Client: My target is a DUF3847 domain-containing protein from Lactobacillaceae, or possibly one domain of it.

Target sequence: MNILENNSIKKSESKLKELEKKKAALNEKIKLERNKLNAKKRKERTKRLIEKGAVLESLQGSNAENLAPDQTLDWIRQNIASEKEKGLVRQLKVTQDELKFFKRTAKKWTLTNDDGSKITVTEFIHQQWLSKNKQAPKN

Starting binder: SEEEDQRDIKYIAKKFVDFMADLKKKYDEIKKLEKELGKKEAKKLIEELIEDAEDSFIDFVRKMEREFGKNPGFPPLKILMTLIFNALVSAMES

Predicted structure:
């Protein structure tokens, strides 16, 4: 082996080791920057979800924090979804607040018959139902 | 026009009763066939009827809201019809 060729090989090996060290340092820096980026993305997602949740809960009112996710979905279907989005509203549900409101008002909600007498809307529907089933109306 | 508002409410209520009577007729037809078809097959037909009825009820409510949505009696009537429909469907499932 020629002494000059041996020194040339050692010089090339030293340059290769230096380049490998620089590559390893750069890869470490890339890994750190990727970790920083992923942490920022997670924080931004969390902030976004919190801000959207706060908007939603402000619309739902004082009882919002007691609603489970499924109850919130039902609330969205009943209060926000348009008629054009009917595919999102498969079940027609009445909230507890709507039911309380309806129960307080239903006894007072009346129609006037042709003879001037009063009938509740509920009893009107009941009498129409009895008529359709060929039963005599109960007055 | 309070009289016009009440006339609209009576019209909607009558149409709702027509819808409910048709649904009941279809249910009664399935129940008549239950002894021949078996409980499992009759249950499948009832579940399909209910699914179609839910879609038809949503369409009915939407049509009435489009025509009568500004009537002050429509929002409470919508709640009442929904409660009655859900009660009927619940009874059909039991």
């Amino acid at each position: 082996m020629n002494i000059l060729e041996n020194n040339s090989i050692k010089k090339s090996e030293s340059k290769l080791k230096e380049l490998e060290k620089k590559k390893a340092a750069l890869n470490e820096k890339i890994k750190l920057e990727r970790n920083k980026l992923n942490a920022k993305k997670r924080k931004e997602r969390t902030k976004r979800l919190i801000e959207k949740g706060a908007v939603l809960e402000s619309l739902q009112g004082s009882n919002a924090e007691n609603l489970a996710p499924d109850q919130t979905l039902d609330w969205i279907r009943q209060n926000i979804a348009s008629e054009k989005e009917k595919g999102l509203v498969r079940q027609l549900k009445v909230t507890q607040d709507e039911l309380k409101f309806f129960k307080r008002t239903a006894k007072k909600w009346t129609l006037t018959n042709d003879d001037g007498s009063k009938i509740t809307v509920t009893e009107f529907i009941h009498q129409q139902w009895l008529s359709k089933n060929k039963q005599a109306p109960k007055n | 026009s309070e009289e016009e508002d009440q006339r609209d409410i009576k019209y909607i209520a009558k149409k709702f009763v027509d819808f409910m009577a048709d649904l009941k007729k279809k249910y009664d037809e399935i129940k008549k066939l239950e002894k021949e078809l078996g409980k499992k097959e009759a249950k499948k037909l009832i579940e399909e009827l209910i699914e179609d009825a839910e879609d038809s009820f949503i369409d009915f409510v939407r049509k009435m809201e489009r025509e009568f949505g500004k009537n002050p009696g429509f929002p409470p009537l919508k709640i009442l019809m929904t409660l009655i429909f859900n009660a009927l469907v619940s009874a059909m499932e039991s």

How does this 94-residue minibinder sit?

Consultant: Every structure and binding outcome here is a computer prediction, not a measurement. The binder has three helices. Helix 1 runs past the target's L111, F124, I125, Q128 and W129, hydrogen bonds to the backbone of T112, and pairs its own D18 with the target's K132. Helix 2 rests F57 and I58 against the target's L92. Helix 3 covers a hydrophobic stretch of the target, including V94, F102, W109, V121 and I125, while its N86 hydrogen bonds to the backbone of L92. Each variant is compared with the template, meaning the best design so far.

Client: What does E54R do?

Consultant: It leaves predicted binding about the same, so the template stays. E54, on helix 2, only grazes the target's R90. With arginine there, the pose shifts and the side chain finds no lasting partner.

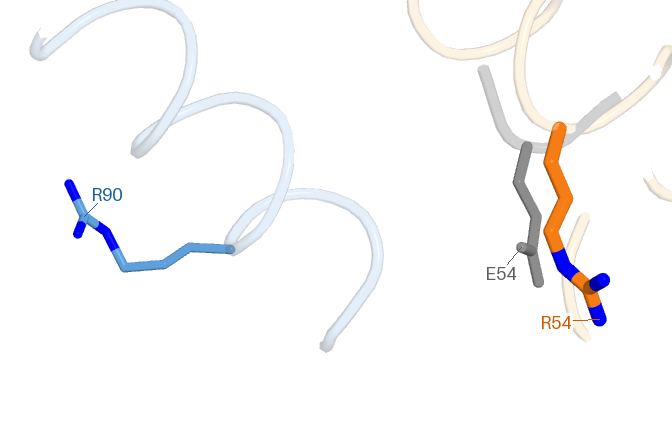
E54R near the target's R90, with the old side chain gray, the new one orange and target residues blue. Dashes in these pictures mark polar contacts in a single prediction; a bond that most other predictions lack is treated as absent in the text.

Client: And P75Y/L77M, on helix 3?

Consultant: That pair is predicted to improve binding, and it becomes the template. P75 has no regular contact, whereas tyrosine lies against the target's F101. Methionine keeps the leucine's contact with W109 and also reaches I125. Both cover more hydrophobic surface, which probably helps, though their shares can't be separated.

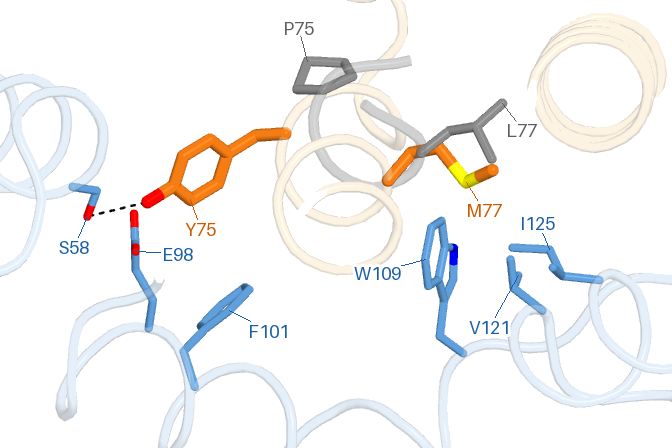
P75Y/L77M with target residues including F101, W109 and I125.

Client: How does Q6K/P76A/K78Y/L83F fare?

Consultant: It is a far poorer predicted binder, with no reliable placement on the target. In the template, Q6 meets the target's L111 and T112, P76 touches F101 and W109, and L83 sits against V94 and F102, while K78 is free. A phenylalanine at 83 might crowd its site, but any of the four changes could contribute.

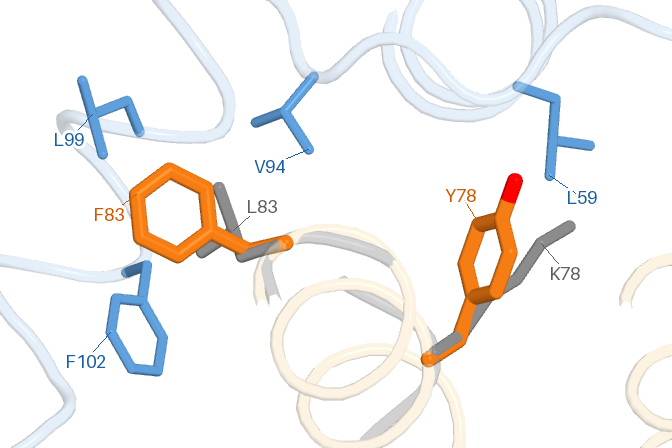
L83F and K78Y, laid onto the template's pose, with target residues V94, L99 and F102.

Client: What about L23I?

Consultant: Predicted binding is essentially unchanged. Neither side chain at this helix 1 position engages the target, and the two are chemically similar. The leucine stays.

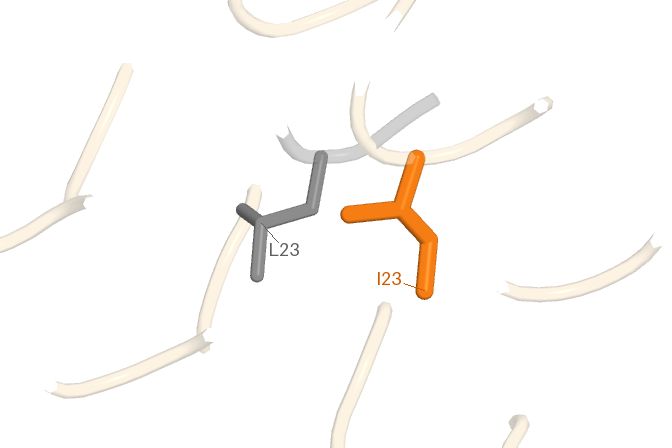
L23I, with no target residue close enough to be drawn.

Client: Suppose we take Q6E/K14I/A21S/K63E.

Consultant: The variant is about level with the template as a predicted binder and isn't kept. On helix 1, E6 adds a hydrogen bond to the target's T112, I14 touches F124 as well as Q128, and S21 hydrogen bonds to N133. Position 63, on helix 2, stays clear of the target. The extra contacts bring no net gain.

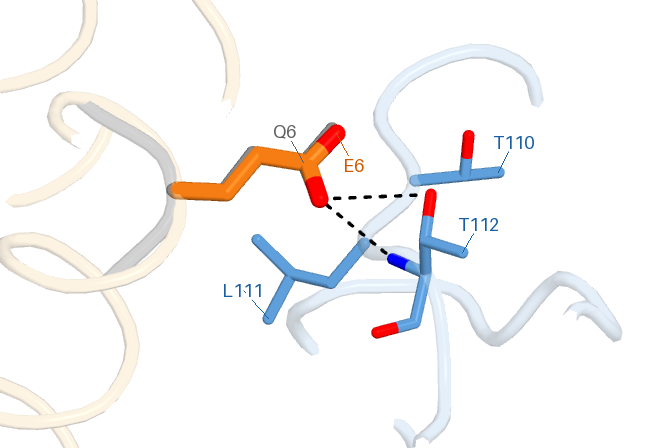
Q6E beside the target's T110, L111 and T112, with the old binder laid onto the new pose.

Client: What happens with M77F?

Consultant: It is predicted to impair binding, so methionine stays. The ring keeps the target's W109 and I125 and adds V121. Elsewhere, however, the binder's I9 loses V121, and its N86 loses the hydrogen bond to L92. I infer that the stiff, bulky ring disturbs the fit where a flexible methionine can adapt.

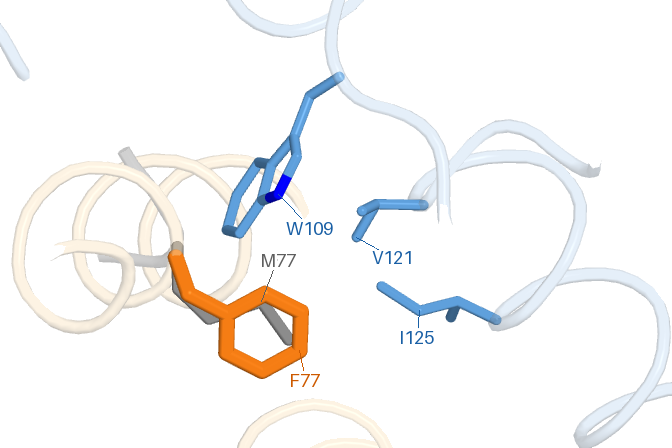
M77F among the target's W109, V121 and I125.

Client: And A13P?

Consultant: That is predicted to impair binding severely, and the complex has no dependable arrangement. A13 lies within helix 1, close against the target's F124. Proline lacks the backbone hydrogen a helix needs, so it probably distorts the segment that carries several contacts.

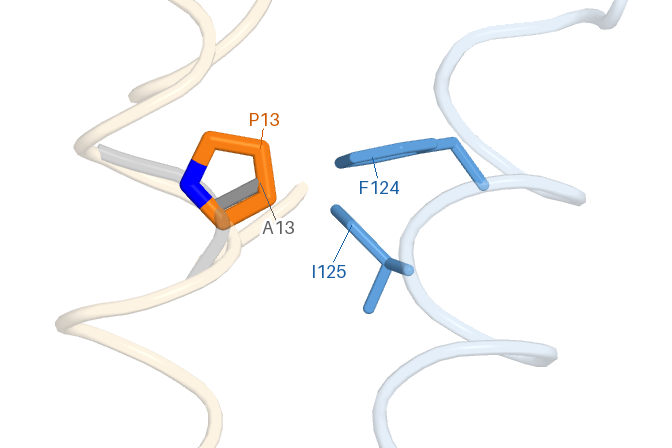
A13P, laid onto the template's pose, near the target's F124 and I125.

Client: What does the pair Q6Y/N86V give?

Consultant: A much poorer predicted binder, whose position on the target is uncertain. In the template, Q6 on helix 1 and N86 on helix 3 hydrogen bond to the target's backbone at T112 and L92, respectively. Valine has no polar side chain to offer, and tyrosine is much bulkier than glutamine. Either change could be responsible.

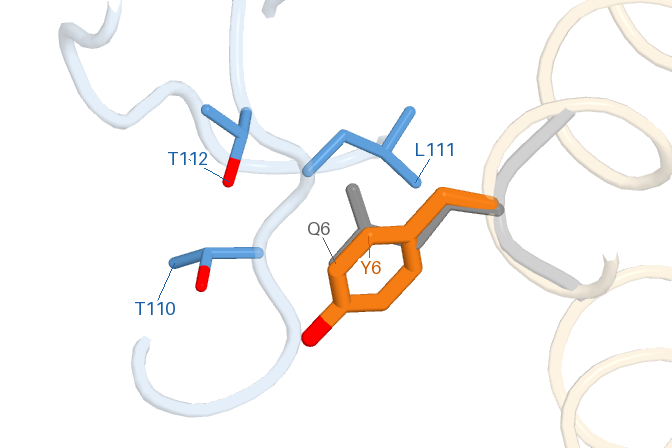
Q6Y, laid onto the template's pose, beside the target's T110, L111 and T112.

Client: How about I9F?

Consultant: This change is predicted to impair binding greatly, again leaving no trustworthy pose. I9, on helix 1, nestles among the target's W109, L111 and V121. Phenylalanine is also hydrophobic, so the likely problem is shape, with a broad ring in a space that suits isoleucine.

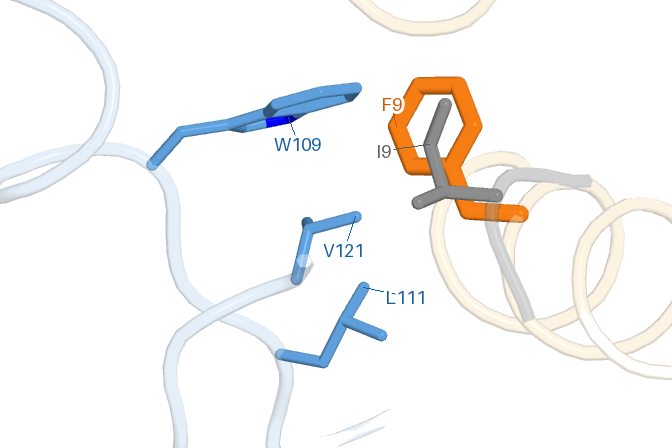
I9F with the target's W109, L111 and V121.

Client: What is the outlook for P76L?

Consultant: It makes a better predicted binder and joins Y75 and M77 in the template. Proline at this helix 3 position touches the target's F101 and W109. Leucine keeps both and adds F102, so it plausibly fills this aromatic patch more completely.

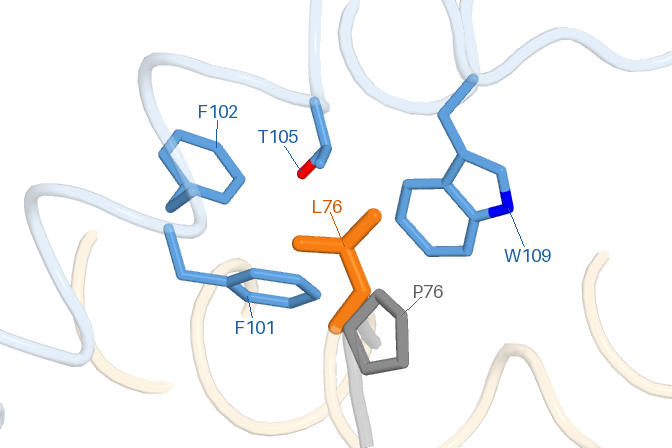
P76L against the target's F101, F102, T105 and W109.

Client: What comes of K14I/D55E?

Consultant: There is no appreciable difference in predicted binding, and neither change is adopted. I14 adds the target's F124 to the lysine's contact with Q128, and the neighboring A13 picks up I125. On helix 2, neither aspartate nor glutamate at 55 holds on to the target in this variant.

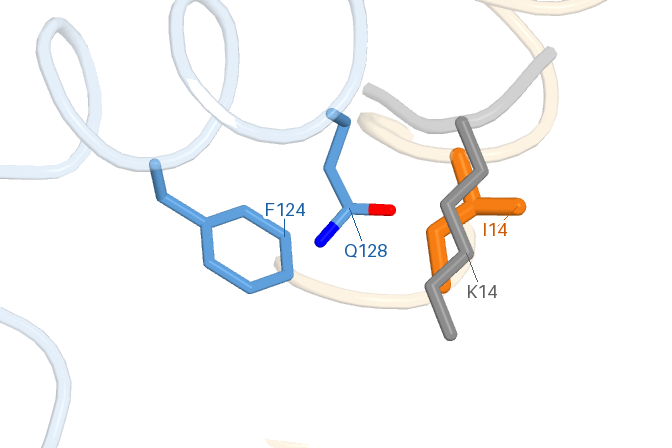
K14I beside the target's F124 and Q128.

Client: And M77Q/L83I?

Consultant: Together they are predicted to impair binding sharply. Glutamine keeps the target's W109 but loses I125, and isoleucine keeps V94 and F102 but loses L99. The binder's A13 gains I125, evidently without compensating. A polar amide in a greasy site and a differently branched side chain at 83 could each weaken the fit of helix 3, so I can't single one out.

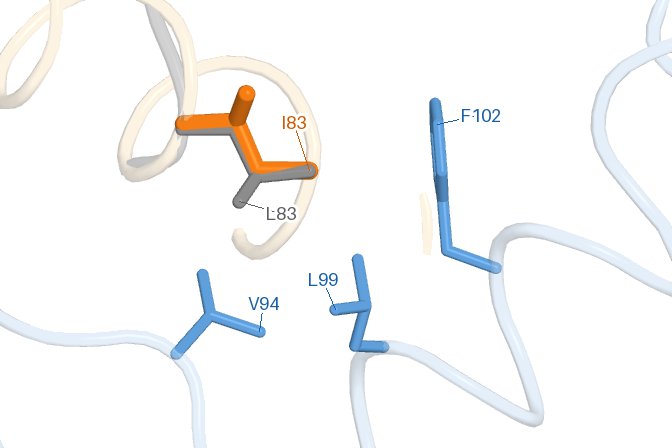
L83I with the target's V94, L99 and F102, the old binder laid onto the new pose.

Client: What about K44E/E51I/E54R/D55E, all on helix 2?

Consultant: This set is predicted to improve binding, and all four enter the template. I51 now leans on the target's E85. Where E54 touches only L92, R54 forms a salt bridge with E85 and lies along L88, V89 and L92. E55 pairs with K84 and touches L88, while E44 makes no contact. There are apparent costs too: the binder's E93 ends up near the like-charged E85, and Y75 no longer rests against E98.

Client: Haven't two of those changes come up already?

Consultant: Yes, E54R alone and D55E alongside K14I make no real difference on earlier templates. The gain may depend on the combination, perhaps because removing the acid at 51 lets helix 2 approach the target's E85. No variant isolates that effect.

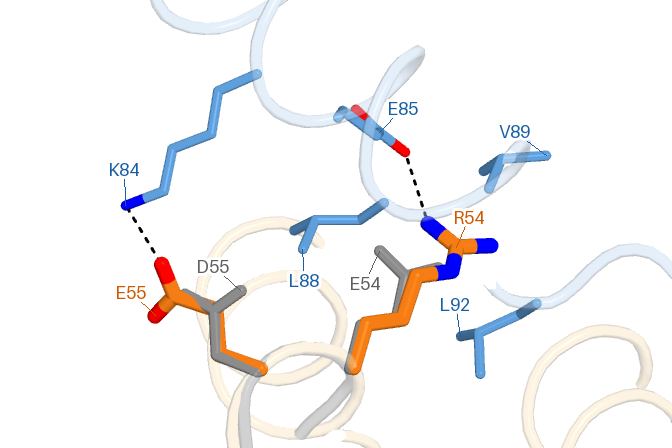
E54R and D55E with the target's K84, E85, L88, V89 and L92, the old binder laid onto the new pose.

Client: Where does E55R/L80F land?

Consultant: It is a poorer predicted binder than the template. Arginine replaces the salt bridge to the target's K84 with two positive charges close together. On helix 3, F80 gains A106 and W109 but gives up I125, and the binder's L76 trades F102 for T105. R62 also gains a hydrogen bond to the target's Q91, and Y75 settles against E98. Charge repulsion, crowding by the ring, or both could outweigh these additions.

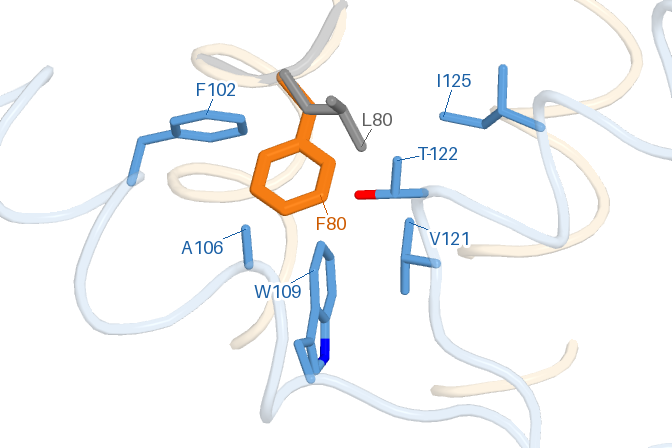
L80F with target residues including F102, A106, W109 and I125.

Client: What does Q6E do by itself?

Consultant: Predicted binding holds steady, so glutamine remains. Glutamate preserves the contact with the target's L111 and the bond to the T112 backbone, and adds another hydrogen bond to T112. A bond that competes with water may be worth little.

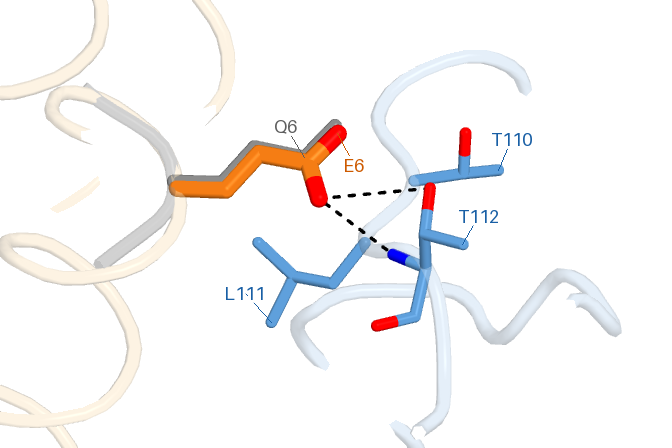
Q6E next to the target's T110, L111 and T112.

Client: And F16M/E55A/I58A/R62K?

Consultant: That combination is predicted to impair binding. A55 loses the salt bridge to the target's K84, and A58 only brushes L88 and Q91, where isoleucine sits firmly against Q91 and L92. The binder's R54 also loses L88, and its L80 loses V121 and T122. M16 on helix 1 makes fuller contact with I125, while position 62 stays marginal. The stripped-down face of helix 2 is the likeliest cause, though the changes come together.

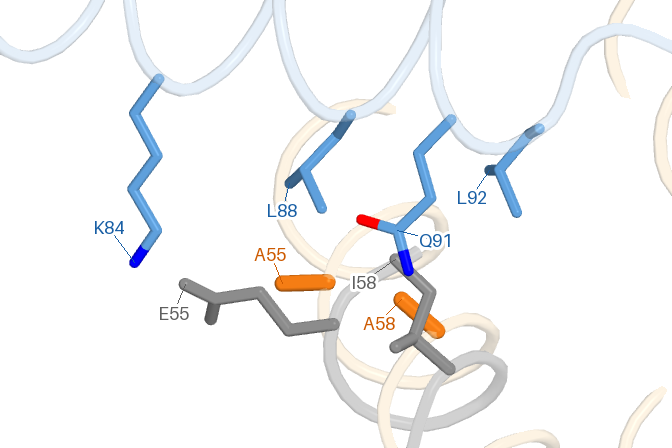
E55A and I58A facing the target's K84, L88, Q91 and L92.

Client: How does K78R compare?

Consultant: It is a comparable predicted binder and isn't carried forward. Unlike lysine, arginine at this helix 3 position forms a salt bridge with the target's E98. But the binder's Y75 loses its hydrogen bond to that same glutamate, so one interaction may simply replace another.

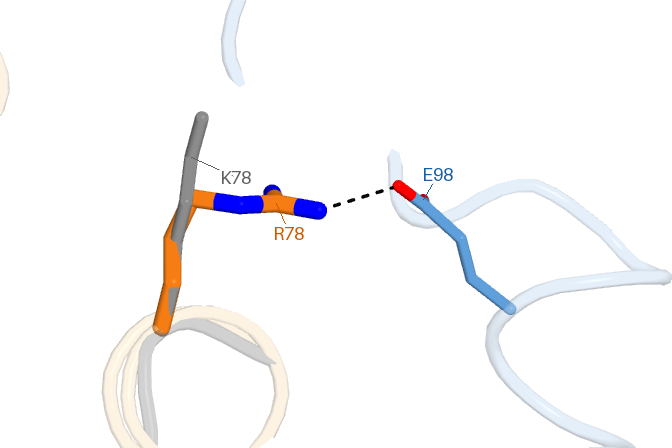
K78R beside the target's E98.

Client: And Q6E/K78R together?

Consultant: Predicted binding again hardly moves, and the template stands. E6 makes its extra bond to the target's T112, and R78 pairs with E98. Meanwhile the binder's Y75 loses its bond to E98, and M77 slips off I125.

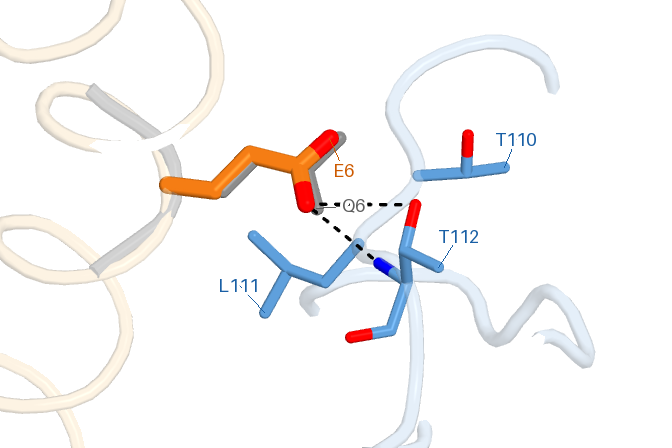
Q6E with the target's T110, L111 and T112.

Client: What about A21S?

Consultant: It is predicted to leave binding much as it is, so alanine stays. Serine keeps the contact with the target's K132 and adds a hydrogen bond to N133, apparently another polar addition of little net value.

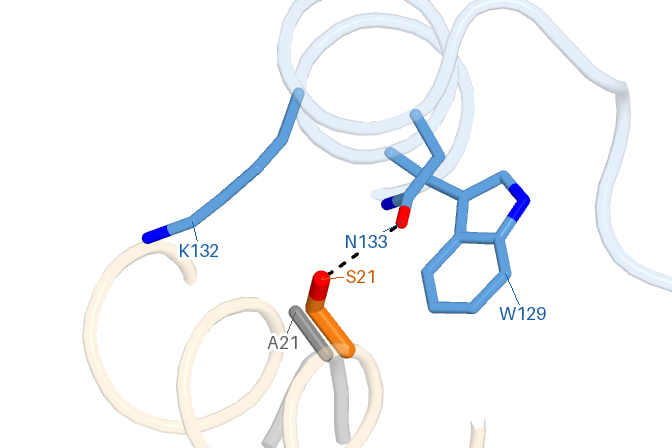
A21S near the target's W129, K132 and N133.

Client: Which design is best overall?

Consultant: The one carrying K44E/E51I/E54R/D55E/P75Y/P76L/L77M. It is a far better predicted binder than the start, and its interface is modelled with confidence.

Final sequence: SEEEDQRDIKYIAKKFVDFMADLKKKYDEIKKLEKELGKKEAKELIEELIIDARESFIDFVRKMEREFGKNPGFYLMKILMTLIFNALVSAMES

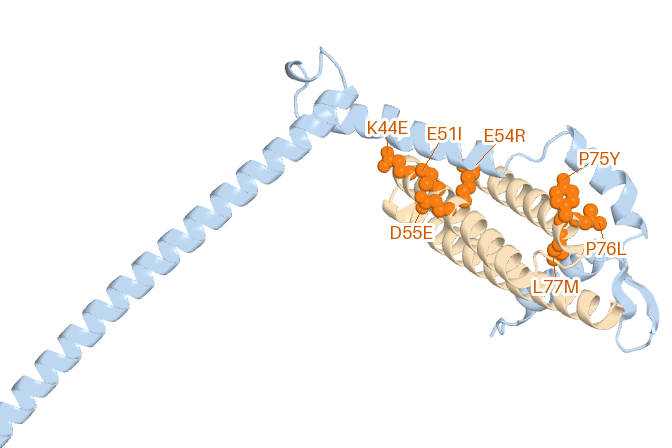
The whole final complex, with the target pale blue, the binder pale orange and side chains that differ from the start as orange spheres.

Client: So what does this target want from a binder?

Consultant: The predictions favor well-fitted hydrophobic side chains on helix 3. Y75, L76, M77, I79, L80 and L83 cover the target's surface around F101, F102, W109 and I125, with leucine preferred to proline at 76 and methionine to phenylalanine at 77. On helix 1, they favor isoleucine at 9 and a helix-friendly alanine at 13, while V17, M20 and K24 lie against the target's W129. Polar residues at 6 and 86 hydrogen bond to the target's backbone, and either glutamine or glutamate serves at 6.

On helix 2, they favor I51, R54 and E55 as a set, matching the charges of the target's E85 and K84, with F57 and I58 against its L92.

They argue against proline at 13 and phenylalanine at 9 or 77. Less certainly, since these changes come only in groups, they disfavor reshaping L80 or L83, a polar residue at 77, valine at 86, a positive charge at 55, and alanines at 55 and 58. Extra contacts at 6, 14, 21 or 78 bring no clear predicted gain.